# Substitutions in an antibody Fv against ribosomal protein uS17

The target is small ribosomal subunit protein uS17 from the Patescibacteria group: MSKVSTAATTEQPKIGGRQFNGTVVSDKNDKTIVVKVESIKQHPKYHKRYTVSRRFKVHDEKNEYHVGDKVVFVECRPLSRDKRWRVSHKI

The starting Fv, numbered sequentially along each chain (H: heavy, L: light; target residues take no prefix), is: VH: QVQLVESGGVVVQPGGSLRLSCAASGFTFSKHYMHWVRQAPGKGLEWVSLITDKRGETHYSDSVKGRFTISRDNSKNSLYLQMNSLRTEDTALYYCAKLTFFISPDDLEDAWGQGTLVTVSS VL: QSVLTQPPSASGTPGQRVTISCSGSSANTVLPFVNWYQHLPGTAPKLLIYSNNYRASGVPDRFSGSKSGTSASLAISGLQSEDEADYYCAAHLPEGRYVFGGGTKLTVL

Predicted starting complex, target first:
């Protein structure tokens, strides 16, 4: 249990960093999950609402999150070129 | 139309046990997290417990952990709360609820029952 | 004490704008996503705002939510007598927990 706190580790979130919530859609890579985040947007001209989605590569140090899990994740210092997010908690 | 109907609230003695039920209709029950929320007389809302969708993971508030057990039967669209070792402070109106956390368009709306009253009294 | 702190009461006169705050304790680092509920006695709670600032279906646009740092706020503009109710913030916390704030009783004078 090397990194157990939300403080004082390389996984620590950036102060003022962004948060998102979404559903895990892939957990097949070591220490990495893919989380789908959906947003509701309103078309500026037609005013009707529509859903857009985005996928994030999110760090999972202990491989504890799986497809279908609903998670909140936070911005952190980059862990790799493509990975600047870590899981905060599961809901 | 989405509907949640609680039942099973009665007067029980301290130390007793009681099982609450909630019948769900109008939505795909097995795809949604389900919750129990209570309100003691003169008090605010208190979250009690949740059970996740088909994976069936459970979580509890500290006030009930070890005494209460949430469960679901997806074939009957039913949610349950088994309450053991009841205390007078467990006296409350107990709501069954589908609470939103924005994940997808299907999770944008809450559903709540009207509550079932549990009274724990000598 | 609730993890989410709200003032126990608030008041205003018809037509005014009233805000209700919701803040996390310093022991919790960052408020996640905040929901707001209206609760009228004798009825089930009603979702007003989800995910910090989205209005639930059928909620008038005079209700709005915002979040800044560890604090969230519900604003009610054009206050009406029917807005007299209890108001709760709520959030998911780590380890699958959910929490309501202590509630704010809004009185319309």

All structures and binding outcomes here come from prediction, not measurement.

## Design 1: L:P94N

L:P94N leaves the Fv a predicted binder about as good as the starting design, which remains the current lead. In CDR-L3, L:Pro94 rests against His89 of the target, whereas the polar asparagine only grazes it. H:Phe101 also loses its contact with Asn21, and neither loss appears to cost much.

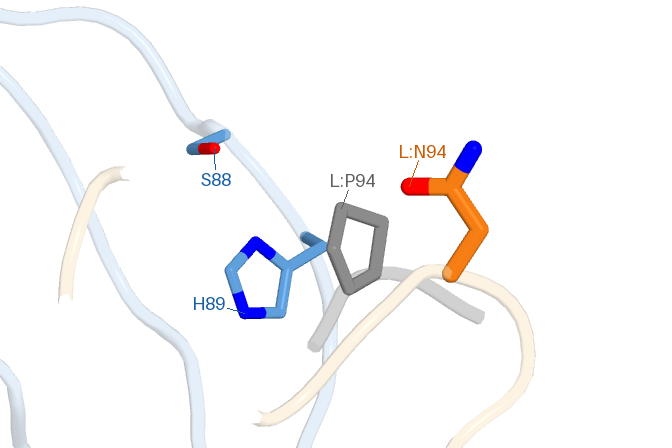
L:P94N beside Ser88 and His89, with the old side chain gray, the new one orange and target residues blue. The close-ups each come from a single predicted structure, whose polar contacts are dashed; only those that persist from model to model count as bonds in the text.

## Design 2: L:F33I

Under L:F33I, the interface is predicted to become weaker. L:Phe33 in CDR-L1 lies across Gln19, Phe20, Asn21 and Val72, and with isoleucine the Fv cannot be placed reliably. A smaller, branched side chain probably cannot cover this strand surface as a flat ring does.

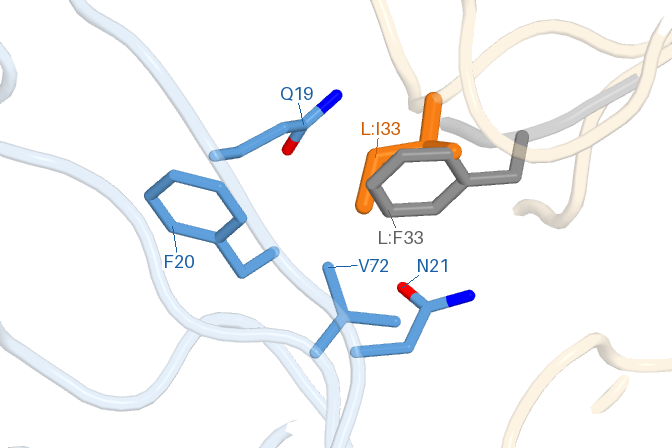
L:F33I with target residues Gln19, Phe20, Asn21 and Val72.

## Design 3: H:F101W + H:L108Y + L:L93S

When H:F101W + H:L108Y + L:L93S is introduced, the modelled complex is weaker. In CDR-H3, H:Phe101 contacts Asn21, Val72 and Ile91, and H:Leu108 meets Ile40, while L:Leu93 in CDR-L3 skims His89 and Lys90. The variant has no dependable placement. The larger aromatics may crowd these surfaces, but no substitution can be singled out.

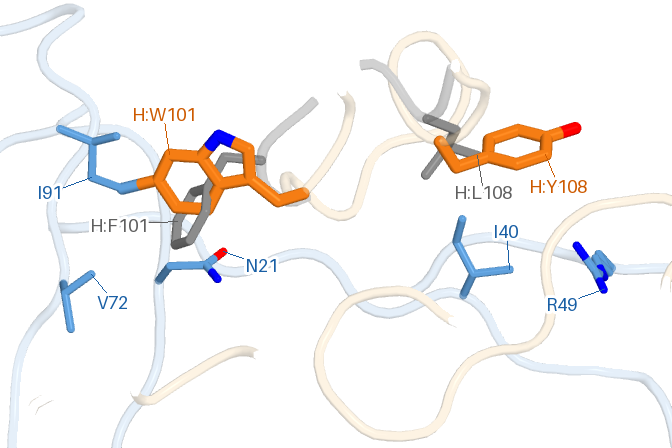
H:F101W and H:L108Y among target residues Asn21, Ile40, Arg49, Val72 and Ile91.

## Design 4: L:Y54F

The prediction for L:Y54F is probably no real difference in affinity, and the current lead stands. Both tyrosine and phenylalanine brush Ile40 from CDR-L2, suggesting that the hydroxyl adds little beside this hydrophobic residue.

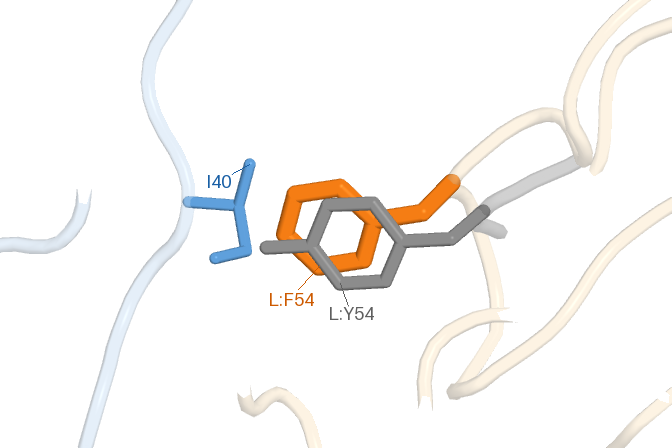
L:Y54F beside target residue Ile40.

## Design 5: H:S104L + L:L31F + L:P94T

Within the Fv, H:S104L + L:L31F + L:P94T decreases predicted affinity. Beforehand, H:Ser104 lightly contacts Glu38, the L:Leu31 backbone hydrogen-bonds to Gln19, and L:Pro94 sits against His89. Afterwards, the arrangement is uncertain. Leucine may be a poor neighbour for a carboxylate, though either light-chain substitution could equally be responsible.

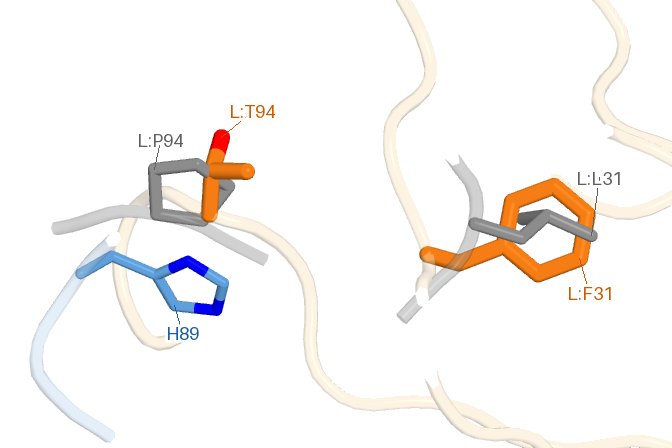
L:P94T and L:L31F with target residue His89.

## Design 6: H:D53Y + H:P105Q + L:H92V

H:D53Y + H:P105Q + L:H92V leaves the Fv a roughly equal binder in prediction and is not carried forward. The salt bridge from H:Asp53 in CDR-H2 to Lys70 becomes a tyrosine hydrogen bond. H:Pro105 rests on Thr51, but glutamine only skims Thr51 and Glu38, and valine gives up the contact of L:His92 with Ile91.

The Fv also shifts. H:Phe102 reaches Ile91 and L:Glu95 forms a backbone-to-backbone hydrogen bond with Lys90, while H:Tyr33 leaves Lys70 and H:Glu57 loses its salt bridge to Lys90. These gains and losses plausibly cancel.

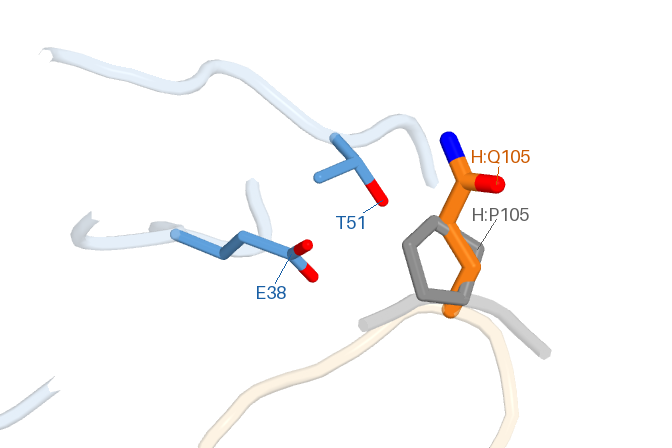
H:P105Q beside target residues Glu38 and Thr51.

## Design 7: L:S51T + L:H92Y + L:P94L

Under L:S51T + L:H92Y + L:P94L, the interface is expected to weaken. L:Ser51 in CDR-L2 hardly reaches Asn21, whereas L:His92 and L:Pro94 lie against Ile91 and His89, respectively. Enlarging both CDR-L3 residues may spoil that fit, but the variant yields no trustworthy geometry to confirm it.

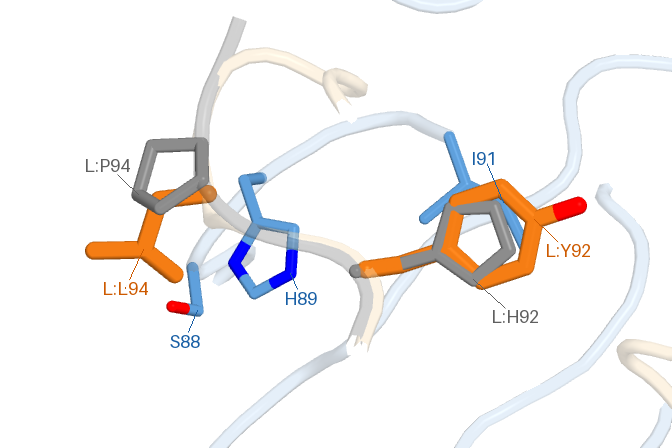
L:P94L and L:H92Y laid onto the earlier design's pose, near target residues Ser88, His89 and Ile91.

## Design 8: H:F102M

When H:F102M is introduced, the predicted complex is tighter, and this design becomes the current lead. H:Phe102 in CDR-H3 lies along Glu38, Ser39 and Ile40; methionine instead settles against Asn21, Gly22 and Lys70, while H:Ile103 picks up Glu38. The flexible side chain probably fits the space over glycine and along the lysine's aliphatic stem, letting the loop engage both patches.

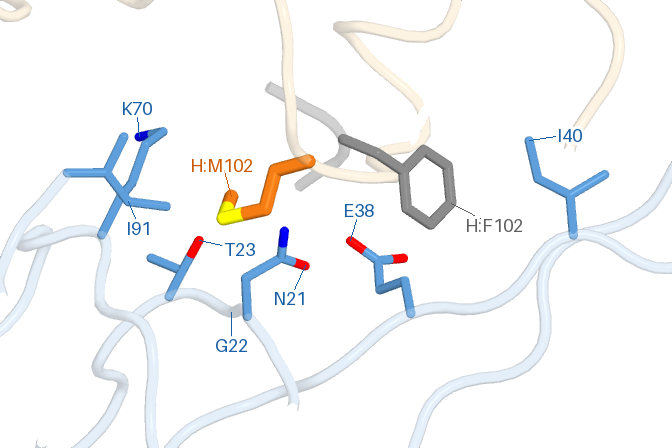
H:F102M among target residues Asn21, Gly22, Glu38, Ile40 and Lys70.

## Design 9: L:P94K

The computed result for L:P94K is probably a loss in affinity. Proline contacts His89, whereas the lysine variant finds no well-defined position on the target. The contacts do not explain why, and lost proline rigidity is not a sufficient reason, since asparagine is tolerated in Design 1.

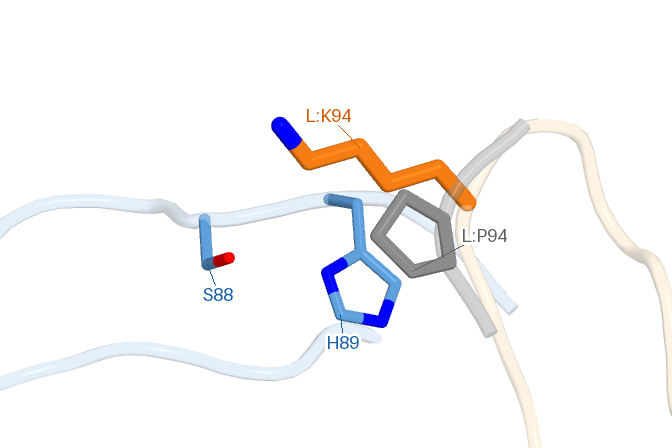
L:P94K beside target residues Ser88 and His89.

## Design 10: H:K31I + H:R55I + H:M102F

Within the heavy chain, H:K31I + H:R55I + H:M102F decreases modelled affinity. H:Lys31 in CDR-H1 has no stable target contact, H:Arg55 in CDR-H2 grazes His66, Val67 and Asp69, and H:Met102 covers Asn21, Gly22 and Lys70. The new contacts cannot be assigned. Reversing Design 8 likely contributes, as may removing a positive charge near Asp69, but the effects are not separated.

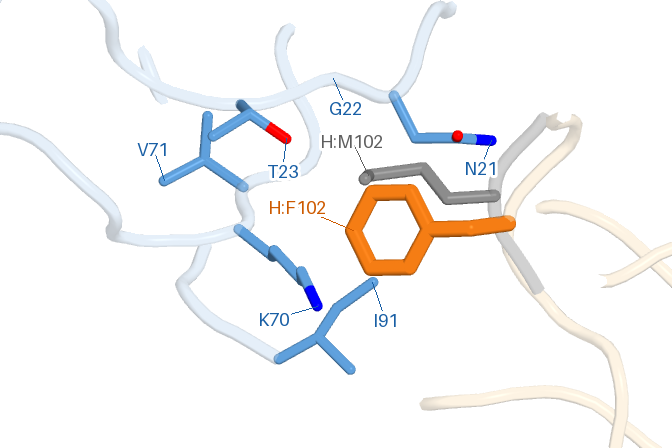
H:M102F among target residues Asn21, Gly22, Thr23 and Lys70.

## Design 11: L:V30I + L:L93D + L:P94K

L:V30I + L:L93D + L:P94K leaves the Fv a stronger predicted binder, and all three substitutions enter the current lead. In CDR-L1, the glancing contact of L:Val30 with Gln19 gives way to one between isoleucine and His89, and L:Leu31 loses its backbone hydrogen bond to Gln19. L:Asp93 skims His89 as leucine does, and L:Lys94 takes over proline's packing against it.

Because L:P94K alone is unfavorable in the same background, its companions evidently matter. Aspartate might balance the adjacent charge, or isoleucine might adjust the loops, but the contacts do not settle this.

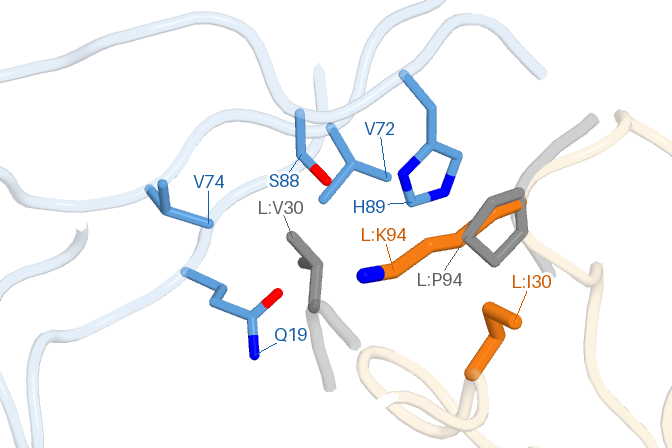
L:P94K and L:V30I with target residues Gln19, Val72, Val74, Ser88 and His89.

## Design 12: H:E57R + H:M102P + L:K94Q

Under H:E57R + H:M102P + L:K94Q, the interface is predicted to become far weaker. In the current lead, H:Glu57 in CDR-H2 pairs with Lys90, H:Met102 lies over Asn21, Gly22 and Lys70, and L:Lys94 meets His89. No reliable arrangement emerges for the variant. Arginine could repel Lys90, and proline could distort CDR-H3 while lacking methionine's reach, although each substitution's share is unknown.

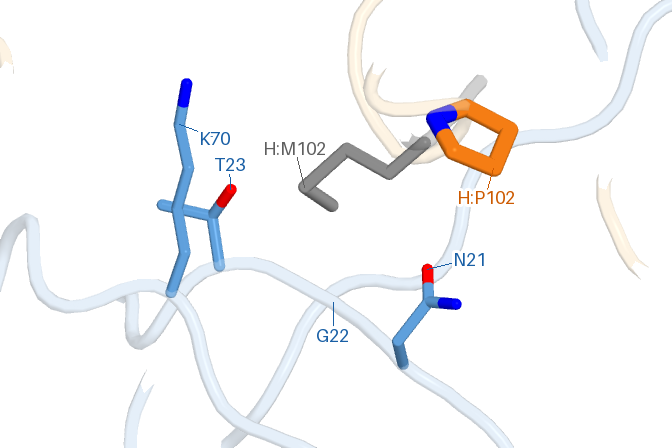
H:M102P with target residues Asn21, Gly22, Thr23 and Lys70.

## Design 13: H:T100V

When H:T100V is introduced, the modelled complex is tighter, making this the current lead. Neither residue at this CDR-H3 position holds a steady target contact, so the contacts offer no explanation. Exchanging a hydroxyl for a methyl group may improve packing within the antibody and support the loop.

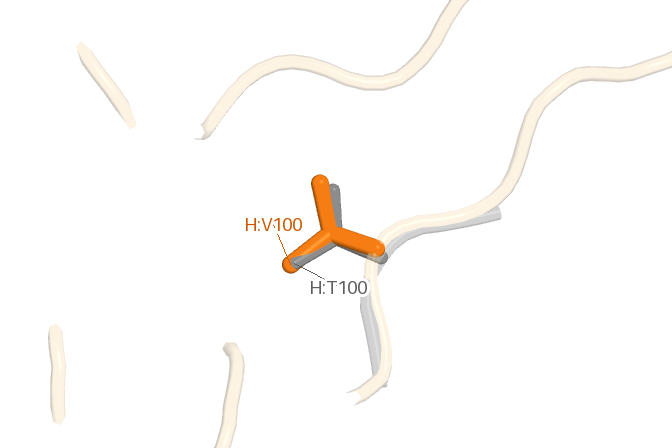
H:T100V, with no target residue close enough to be drawn.

## Design 14: L:Y54L

For L:Y54L, the prediction is probably no real change in affinity, and tyrosine is retained. L:Tyr54 now sits against Ile40, and leucine preserves that contact, although the framework residue L:Tyr50 loses its own contact with Ile40. Together with Design 4, this suggests that a sizeable hydrophobic side chain suffices.

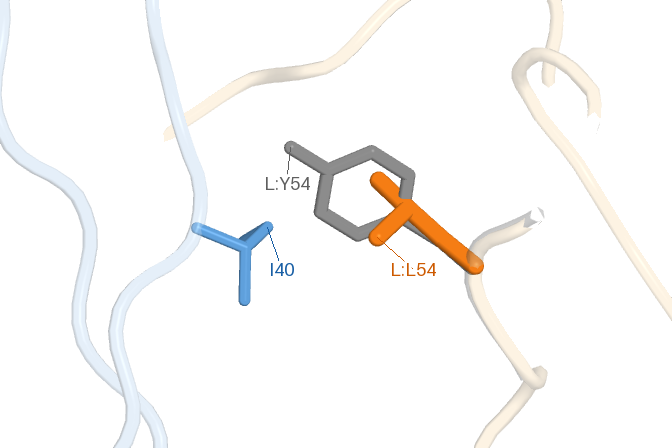
L:Y54L beside target residue Ile40, with the old binder laid onto the new pose.

## Design 15: H:P105L

Within CDR-H3, H:P105L decreases predicted affinity. Proline nestles against Glu38 and Thr51; leucine keeps the Thr51 contact and exchanges packing against Glu38 for a backbone hydrogen bond. Proline's compact shape may suit this pose better, although it is not clearly essential, since glutamine is tolerated in the shifted Design 6.

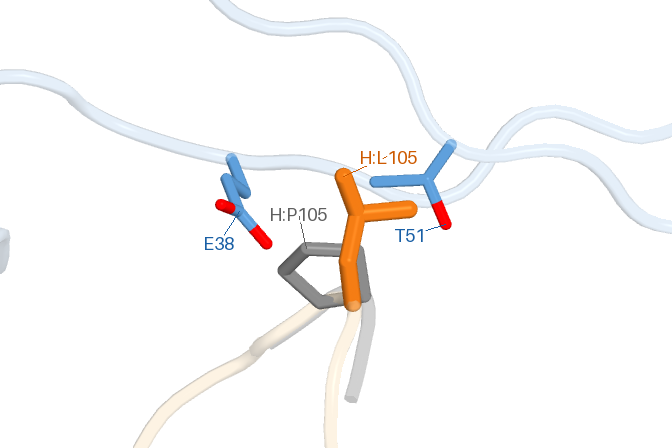
H:P105L beside target residues Glu38 and Thr51.

## Design 16: H:S30R

H:S30R leaves the Fv a comparable binder by prediction and is not adopted. Neither serine nor arginine engages the target consistently from this CDR-H1 position, so the added charge presumably finds no partner.

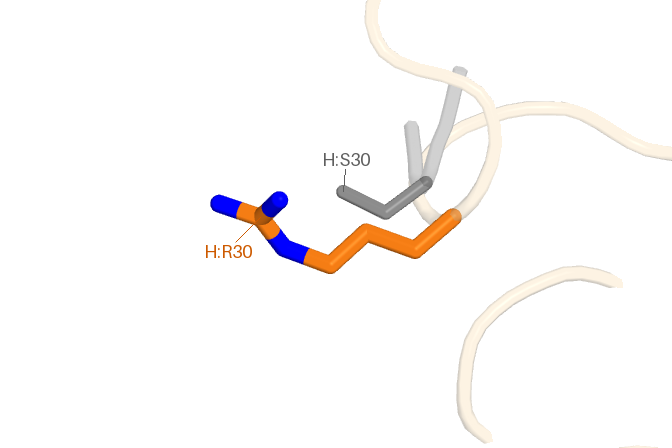
H:S30R, with no target residue near enough to be shown.

## Design 17: L:G96H

Under L:G96H, the interface is expected to become weaker. L:Gly96 in CDR-L3 only brushes Lys90 and Ile91, whereas histidine lies against Lys90 and hydrogen-bonds to its backbone. However, H:Asp53 loses its salt bridge with Lys70. That loss, or strain from replacing glycine, may outweigh the new contacts.

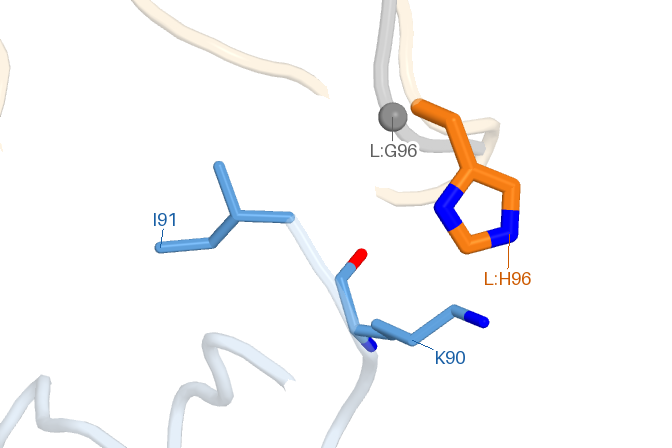
L:G96H beside target residues Lys90 and Ile91.

## Final design: H:T100V + H:F102M + L:V30I + L:L93D + L:P94K

Design 13 is the best overall and is predicted to bind far better than the starting Fv, with moderate confidence in its modelled interface.

Its sequence is: VH: QVQLVESGGVVVQPGGSLRLSCAASGFTFSKHYMHWVRQAPGKGLEWVSLITDKRGETHYSDSVKGRFTISRDNSKNSLYLQMNSLRTEDTALYYCAKLVFMISPDDLEDAWGQGTLVTVSS VL: QSVLTQPPSASGTPGQRVTISCSGSSANTILPFVNWYQHLPGTAPKLLIYSNNYRASGVPDRFSGSKSGTSASLAISGLQSEDEADYYCAAHDKEGRYVFGGGTKLTVL

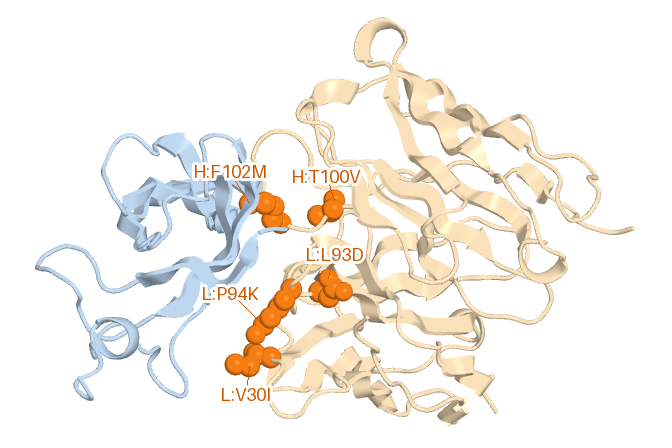
The whole final complex, with the target pale blue, the binder pale orange and side chains that differ from the start as orange spheres.

## What the predictions favor against uS17

The predictions favor hydrophobic coverage of the target's strands. They prefer an aromatic ring at L:Phe33, over Gln19 to Asn21 and Val72, and the flexible H:Met102, over Asn21, Gly22 and Lys70. H:Ile103 and the compact H:Pro105 together cover Glu38 to Ile40 and Thr51, with nonpolar H:Val100 perhaps supporting their loop. Ile40 is also met by H:Leu108, L:Tyr50 and L:Tyr54, the last of which accepts other hydrophobic residues.

The rings of H:Tyr33, H:Phe101 and L:His92 surround Ile91, and the tyrosine hydrogen-bonds to its backbone. CDR-H2 supplies complementary charges, pairing H:Asp53 with Lys70, H:Arg55 with Asp69 and H:Glu57 with Lys90, though none of these positions is varied alone. Against His89, L:Lys94 is favored only in the design that also introduces L:Ile30 and L:Asp93.

The predictions disfavor L:F33I, H:P105L, L:G96H and L:P94K on its own. Less certainly, because the evidence comes from combined substitutions, they argue against enlarging the rings around Ile91, replacing H:Met102 with proline, and removing the charge of H:Arg55 or reversing that of H:Glu57. A new hydrogen bond does not ensure a predicted gain when an existing contact is lost along the way.